Side-chain replacements in a nanobody against a Bosea HdeA/HdeB family protein

The starting design is a 124-residue nanobody modelled against a helix and neighboring loops of an HdeA/HdeB family protein from an unclassified Bosea. All structures and binding effects here are computed, not measured, and may be mistaken.

Target sequence: MPSSADRRSLPLAFAFLAALSASDLSPVAAQPAPSKRNWADEKCVRYGRGWSEALKRFGQAGLGPQFLARHDAFLASGCSGAHDVCARSAEELKMANIMVIVAMNAGMASTFPPFACPK

Starting nanobody: QVQLQESGGGLVQAGGSLRLSCAASGRTSSIGIMGWFRQAPGKEREFVATVLWKDGIIVYADFVKGRFTLSRDNAKNMVYLQMNSLKPEDTAVYYCGAIGWDSERGGTKLKDYWGQGTQVTVSS

This is the structural model for those sequences.
């Protein structure tokens, strides 16, 4: 269910059902980015979508509040913030693996996700 | 270190099949993800199919659409890619890849490990 309020971002709404899905991001994804900044933004959009889908599919059980908060901060920074999302539990490590796969499937390097723990 | 060795590439006509194999050796306990990637001439390396090693969850790229099947042999640290209904667009060097984690410091990603690649050529 998309955000109810307003809109903000995409809600052209529409016809949500419009299968926005149909080919909305495909054409953009299939072509070279017009500039480095545009591709960087597109990567973060894809990654954030994948994060939301992974949370929905696999749930949040076992994901600690710090893990979730730091990942949210990475997304809010436009995926340019610090890589400091430390996965410690088995469930956090599983989600980290899922997100590396999600990133690579969406055209990103395996180092795009922000997973790292302090010494 | 993890070492990966691929086999099974070759030339095949469109509609045909190939089966790729990859063996992992070395510090395989650090592997979180293992699977297949490909790179066509002039293009970036792209994801094909992987398994989350401890969980057994398999993920395929959208373009696979049921034509490829990833399987594994845990006892031998092997993964396989059965490629059916091959198309000329599938022509690429196929790499076995593994993603490792430094579990001593939690989920800090180690470097990726790659095999040397095996050529798959699909003629029309």
């Amino acid at each position: 269910m998309p955000s109810s309020a307003d809109r903000r971002s995409l809600p052209l709404a529409f016809a949500f059902l419009a299968a926005l899905s149909a080919s909305d991001l495909s054409p953009v994804a299939a072509q070279p980015a017009p500039s480095k900044r545009n591709w960087a933004d597109e990567k973060c959009v894809r990654y954030g979508r994948g994060w939301s889908e992974a949370l929905k599919r696999f749930g949040q059980a076992g994901l600690g509040p710090q893990f979730l908060a730091r990942h949210d901060a990475f997304l809010a920074s436009g995926c340019s913030g610090a890589h400091d999302v430390c996965a410690r539990s088995a469930e956090e490590l599983k989600m980290a693996n899922i997100m590396v796969i999600v990133a690579m499937n969406a055209g990103m390097a395996s180092t795009f996700p922000p997973f790292a723990c302090p010494k | 270190q993890v070492q990966l060795q691929e086999s099974g590439g070759g030339l095949v006509q469109a509609g045909g099949s190939l089966r790729l194999s990859c063996a992992a050796s070395g510090r395989t306990s650090s592997i979180g993800i293992m699977g297949w990637f490909r790179q066509a001439p002039g293009k970036e390396r792209e994801f094909v199919a992987t398994v989350l090693w401890k969980d057994g969850i398999i993920v395929y790229a959208d373009f696979v659409k049921g034509r490829f099947t990833l399987s594994r042999d845990n006892a031998k640290n092997m993964v396989y890619l059965q490629m059916n209904s091959l198309k000329p667009e599938d022509t690429a060097v196929y790499y076995c890849g593994a993603i490792g984690w430094d579990s001593e410091r939690g989920g800090t990603k180690l470097k990726d490990y790659w095999g040397q690649g095996t050529q798959v050529t699909v003629s029309s």

Numbering runs sequentially along each chain, not by an antibody scheme. The nanobody's Ile33 (CDR1), Leu52 and Val59 (CDR2) gather around target Ile101 on the helix, while framework Phe37 and Phe47 reach target Met104 and Asn105, respectively. In CDR3, Ile99 and Trp101 also meet the helix, and Gly107, Thr108, Lys109 and Asp112 hydrogen-bond to target loops. Every replacement is in the nanobody, and each mutant is compared with its parent, the best design so far.

The first mutant is Gly32→Pro + Thr50→Leu + Thr108→Ser. Gly32 and Thr50 graze target Asn97 and Ile101, and Thr108 hydrogen-bonds to the target Cys117 backbone. The combination is computed to be strongly unfavorable. Pro32 and Leu50 press against the helix, but Ser108 lacks the hydrogen bond and Trp101 loses packing, so the added bulk may displace better contacts.

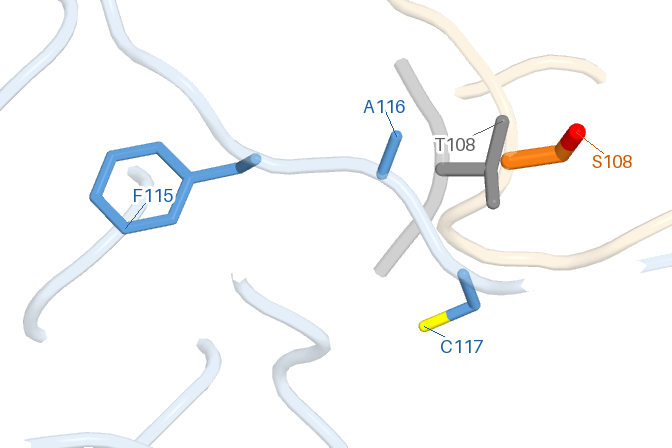
Thr108→Ser beside target Phe115, Ala116 and Cys117, with the old side chain gray, the new one orange and the target blue. Throughout, dashed lines are the polar contacts of just the one model drawn; some don't hold up in repeat predictions, and the text doesn't count them.

In Asp55→Gln + Lys109→His, the aspartate rests on target Lys94 and the lysine hydrogen-bonds to target Ser110. The pair is predicted to diminish binding. Gln55 still meets Lys94, while His109 has no lasting contact. Either the lost hydrogen bond or the missing negative charge beside Lys94 could be responsible.

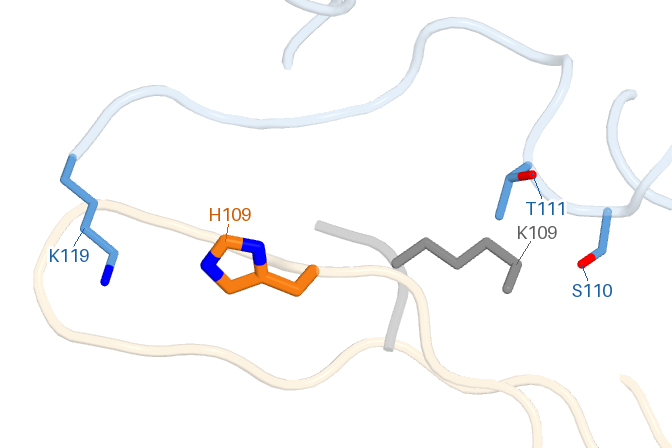
Lys109→His with target Ser110, Thr111 and Lys119.

Ile33→Leu + Thr50→Leu + Asp55→Arg alters the packing of Ile33 against target Asn97, Val100 and Ile101, along with the neighbors of target Ile101 and Lys94. Predicted binding is sharply diminished. No reliable pose emerges, so contacts cannot explain the result, though crowding and repulsion between Arg55 and Lys94 are plausible.

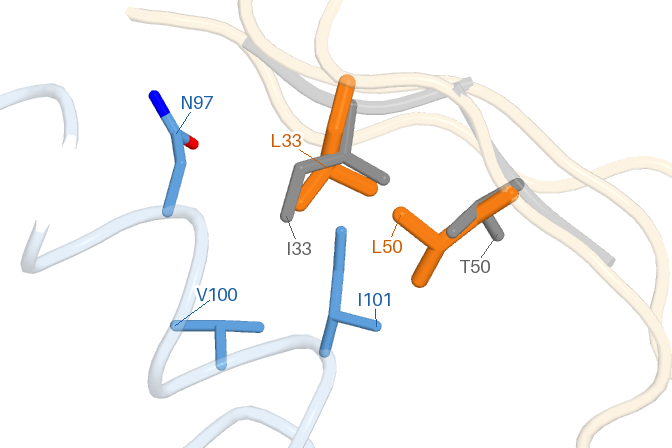
Ile33→Leu + Thr50→Leu laid onto the parent's pose, with target Asn97, Val100 and Ile101.

Next is Gly107→Ser + Lys109→Arg. Gly107 shares a backbone hydrogen bond with target Ala87, and Lys109 bonds to target Ser110. This mutant is computed to be favorable and becomes the parent. In a shifted pose, Ser107 lies against target Pro118 and Arg109 has no steady partner. Asp55 gains a salt bridge to target Lys94, and Thr108 pairs backbone to backbone with target Cys117, suggesting an indirect benefit.

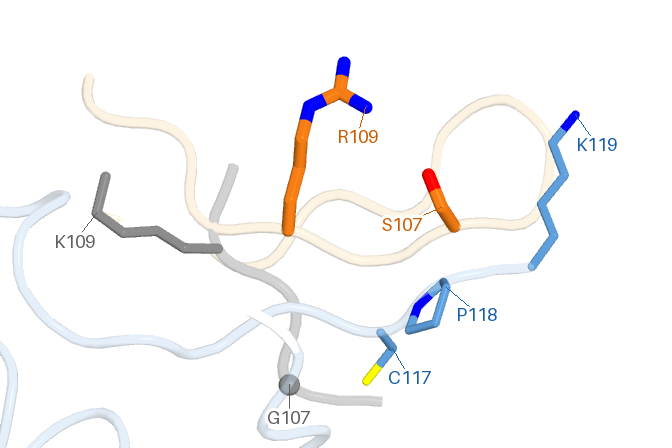
Gly107→Ser + Lys109→Arg near target Cys117, Pro118 and Lys119, with the old binder laid onto the new pose.

Thr50→Val + Trp101→Asn changes a threonine that skims target Ile101 and a tryptophan that covers target Leu93, Ala96, Asn97 and Phe115. The result is computed to be highly unfavorable. Val50 settles against Ile101, but Asn101 only brushes Leu93 and the pose moves. A small polar amide probably cannot replace the broad indole surface.

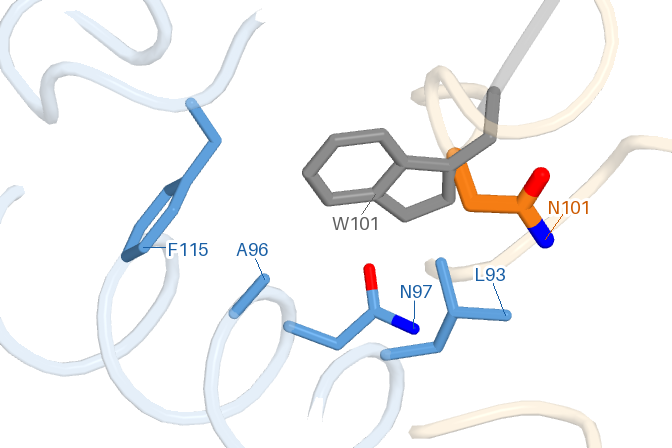
Trp101→Asn with target Leu93, Ala96, Asn97 and Phe115.

With Thr108→Val + Leu110→Lys, the outgoing threonine pairs with target Cys117 and the leucine lightly touches target Val100 and Ser110. These replacements are predicted to diminish binding. Val108 moves to target Val100, Ser110 and Thr111, Lys110 makes little contact, and the Asp55 salt bridge disappears. A charge near the nonpolar Val100 may encourage this rearrangement.

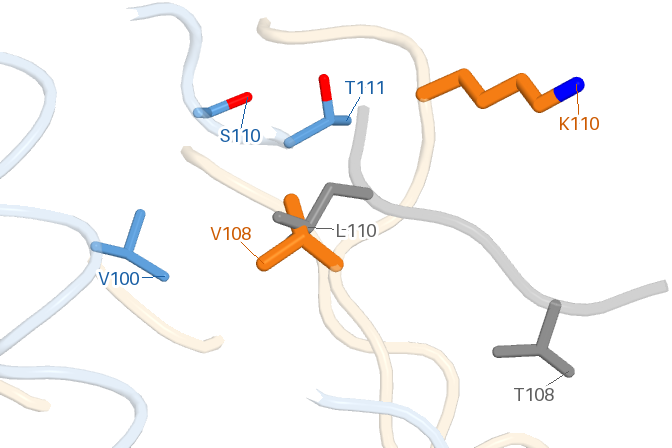
Thr108→Val + Leu110→Lys near target Val100, Ser110 and Thr111, with the old binder laid onto the new pose.

Ile99→Leu + Arg105→Tyr + Thr108→Met follows. Ile99 contacts target Met104 and Ser110, while Arg105 and Thr108 make backbone hydrogen bonds to target Lys119 and Cys117. The computed effect is unfavorable. Leu99 retains Met104 and Met108 keeps the backbone pairing, but Tyr105 hardly reaches Lys119 and the Asp55 salt bridge opens. Those polar losses may account for the decline.

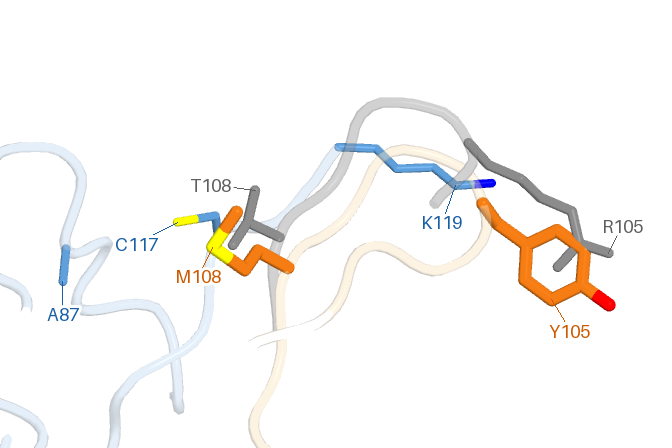
Arg105→Tyr + Thr108→Met with target Ala87, Cys117 and Lys119.

In Asp102→Ile + Arg105→Gly + Ser107→Gly, Asp102 has no stable target contact, Arg105 bonds to target Lys119, and Ser107 leans on target Pro118. The set is predicted to boost binding and is carried forward. Ile102 also lacks a partner, and both glycines merely skim the target's tail. The contacts do not explain the gain, although glycine might relieve loop strain.

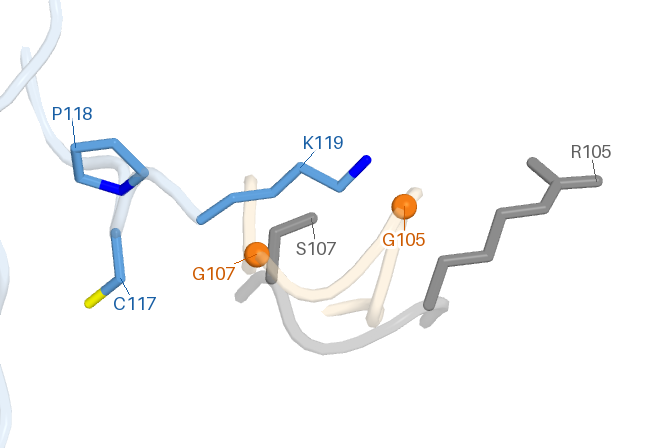
Arg105→Gly + Ser107→Gly with target Cys117, Pro118 and Lys119.

Ile33→Leu + Asp55→Tyr + Leu110→Gly replaces a helix-packing isoleucine, the salt-bridge partner of target Lys94, and a leucine grazing target Val100, Ser110 and Phe115. It is computed to be very unfavorable. Leu33 keeps only target Ile101, Tyr55 cannot form the salt bridge, and Ile102 moves in as Trp101 loses its helix contacts. Any of these changes could contribute.

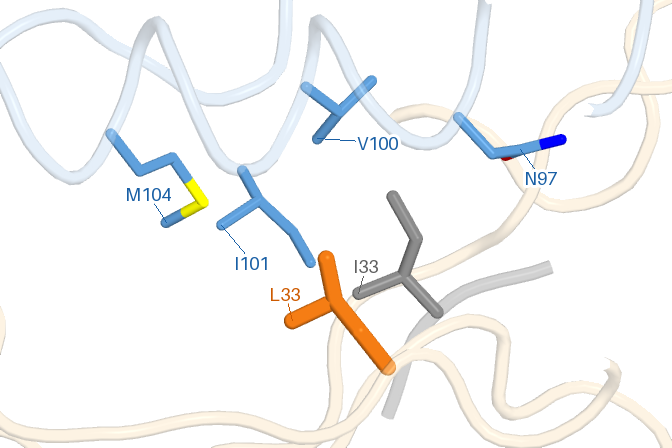
Ile33→Leu with target Asn97, Val100, Ile101 and Met104.

For Ile33→Ser + Gly107→Val, the isoleucine spans target Asn97, Val100 and Ile101, and the glycine sits loosely by the tail. Binding is predicted to diminish greatly. Val107 reaches target Lys119, but Ser33 scarcely meets Ile101 and the Asp55 salt bridge breaks. Serine is likely too small and polar for this patch.

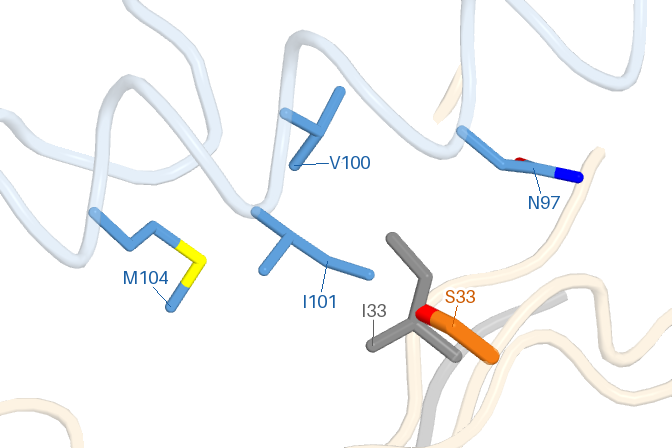
Ile33→Ser with target Asn97, Val100, Ile101 and Met104.

Leu52→Ser + Val59→Tyr involves residues that both touch target Ile101, with Leu52 also covering target Asn97 and Ile98. This pair is computed to be markedly unfavorable. Tyr59 stays on Ile101, Ser52 only grazes Asn97, and the shifted pose lacks the Asp55 salt bridge. Lost nonpolar packing is a likely cause, though tyrosine's bulk may also matter.

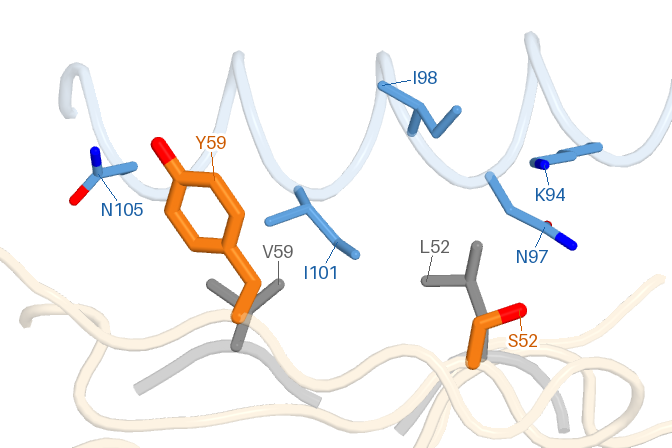
Leu52→Ser + Val59→Tyr with target Lys94, Asn97, Ile98, Ile101 and Asn105.

Leu52→Glu + Trp101→Val exchanges that same leucine and the tryptophan lying against target Leu93, Ala96 and Phe115. The mutant is predicted to diminish binding severely. Glu52 makes only glancing contacts, while Val101 holds Ala96 and Phe115 but misses Leu93. A carboxylate probably suits target Ile98 and Ile101 poorly, and valine offers less surface than tryptophan.

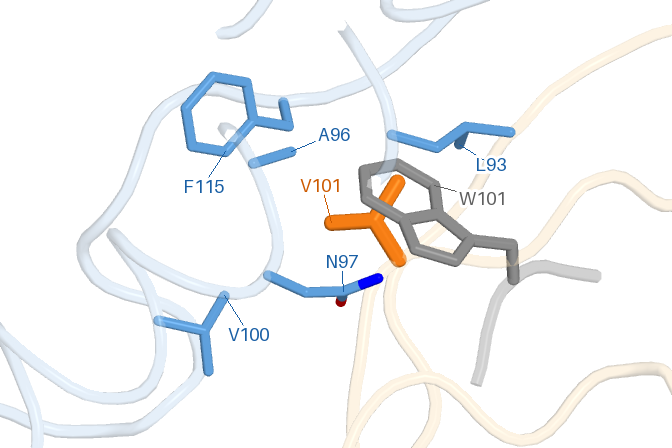
Trp101→Val near target Leu93, Ala96, Asn97 and Phe115, with the old binder laid onto the new pose.

In Gly32→Ile + Thr50→Val, the original residues just reach target Asn97 and Ile101, respectively. The computed outcome is strongly unfavorable. Ile32 adds no packing and Val50 meets target Met104, while Ile33, Phe47 and Leu52 each give up some helix contact. The replacements may tilt the nanobody away from its earlier fit.

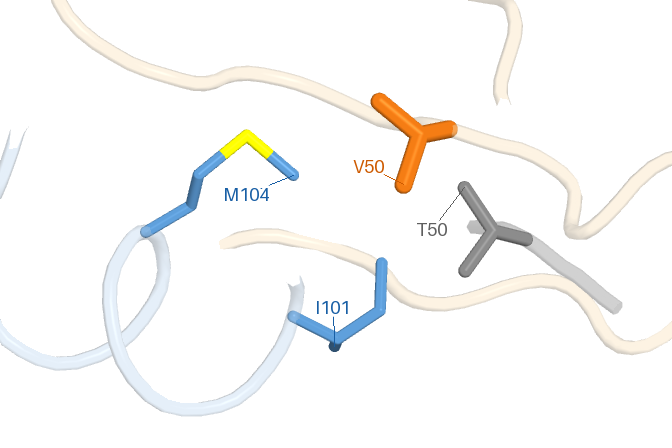
Thr50→Val with target Ile101 and Met104.

Next comes Ile33→Val + Ile99→Val + Leu110→Phe. Ile33 covers target Asn97, Val100 and Ile101, Ile99 meets target Met104, and Leu110 brushes target Val100, Ser110 and Phe115. Together they are predicted to boost binding, giving a new parent. Phe110 nestles among target Leu93, Ala96, Asn97, Val100 and Phe115. Val33 releases Val100, Val99 picks it up, and Trp101 shifts toward target Ala116 and Cys117, losing its hydrogen bond to Asn97. The new ring plausibly fills a largely nonpolar patch, although its effect is not isolated from the valines.

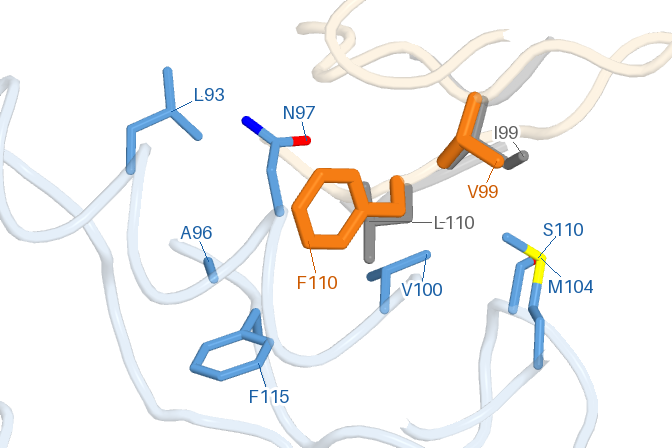
Ile99→Val + Leu110→Phe with target Leu93, Ala96, Asn97, Val100, Met104 and Phe115.

Thr50→Leu + Ile57→Val + Gly105→Glu changes an isoleucine resting on target Phe58, plus a threonine and glycine grazing target Ile101 and Lys119. It is computed to be highly unfavorable. Neither Leu50 nor Val57 holds a contact, Glu105 remains peripheral, and Phe47 loses target Ile101 and Met104. Leucine may disturb Phe47, and valine may be too short to reach Phe58.

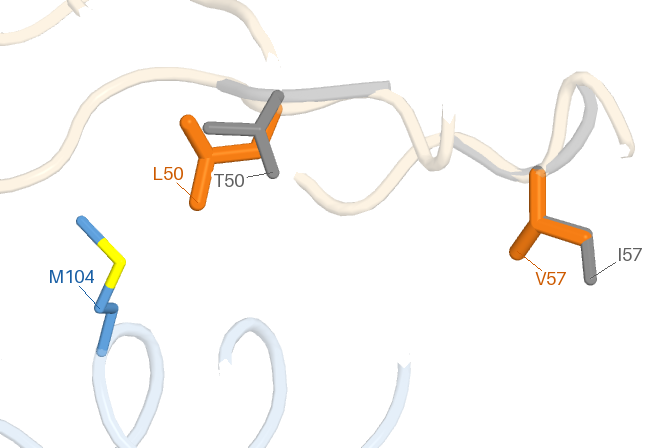
Thr50→Leu + Ile57→Val with target Met104, the old binder laid onto the new pose.

In Gly32→Thr + Gly107→Val + Thr108→Leu, the glycines lightly touch target Asn97 and the tail, and Thr108 pairs with target Cys117. Predicted binding diminishes steeply. Thr32 gains a hydrogen bond to Asn97 and Leu108 preserves the pairing, yet Val33, Phe47 and Leu52 all lose some packing. Branched side chains may restrict loop shapes that glycine allows.

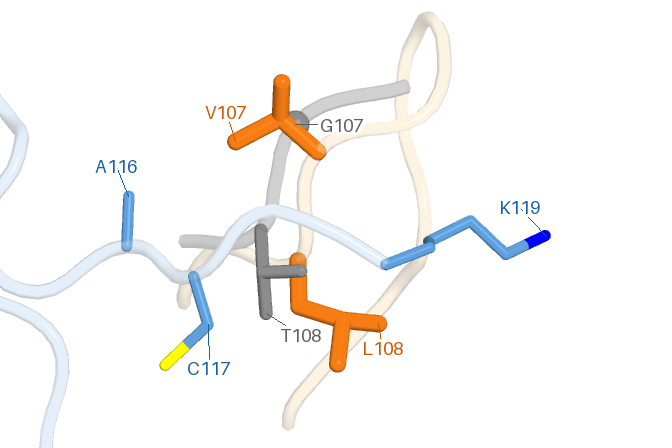
Gly107→Val + Thr108→Leu near target Ala116, Cys117 and Lys119, with the old binder laid onto the new pose.

Gly105→Glu + Thr108→Val + Phe110→Tyr replaces the glycine near target Lys119, the partner of target Cys117, and the ring between the helix and target Phe115. The combination is computed to be very unfavorable. Glu105 has no steady contact, Val108 keeps the backbone bond, and Tyr110 hydrogen-bonds to target Asn97 but leaves target Leu93. Burying a hydroxyl may cost more than it returns, though the other replacements could be responsible.

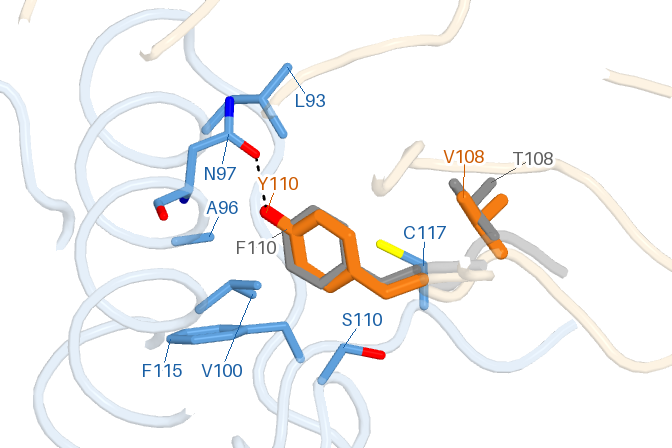
Thr108→Val + Phe110→Tyr with target Leu93, Ala96, Asn97, Val100, Phe115 and Cys117.

The best design overall carries Ile33→Val + Ile99→Val + Asp102→Ile + Arg105→Gly + Lys109→Arg + Leu110→Phe, with position 107 back at glycine. Its interface is modelled with confidence, and it is predicted to bind far better than the start.

Final nanobody: QVQLQESGGGLVQAGGSLRLSCAASGRTSSIGVMGWFRQAPGKEREFVATVLWKDGIIVYADFVKGRFTLSRDNAKNMVYLQMNSLKPEDTAVYYCGAVGWISEGGGTRFKDYWGQGTQVTVSS

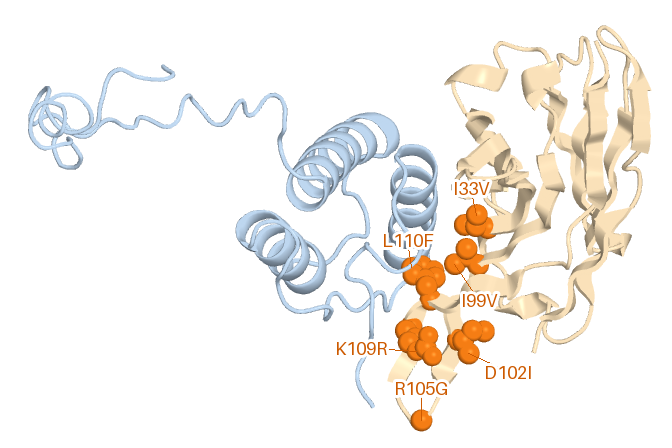
The final complex, with the target pale blue, the nanobody pale orange and side chains that differ from the start as orange spheres.

The predictions favor a close-fitting nonpolar surface along the target helix from Leu93 to Asn105. On the nanobody, this means a beta-branched valine or isoleucine at 33, aliphatic Leu52, Val59 and Val99, and framework Phe37 and Phe47, together covering target Val100, Ile101 and Met104. Aromatic Trp101 and Phe110 suit the patch around target Leu93 and Phe115. At the edges, the favored design pairs acidic Asp55 with target Lys94, Ile57 with target Phe58, Asp112 with target Ser110, and the Thr108 backbone with target Cys117.

The predictions also favor keeping glycine at nanobody positions 32, 105 and 107 and threonine at 50 and 108. They disfavor mutants with leucine or serine at 33, polar residues at 52, no acid at 55, a smaller residue at 101, or lysine, glycine or tyrosine at 110. Since replacements always come in groups, these preferences are inferences. The recurring pattern to avoid is a new local contact gained while packing along the helix loosens.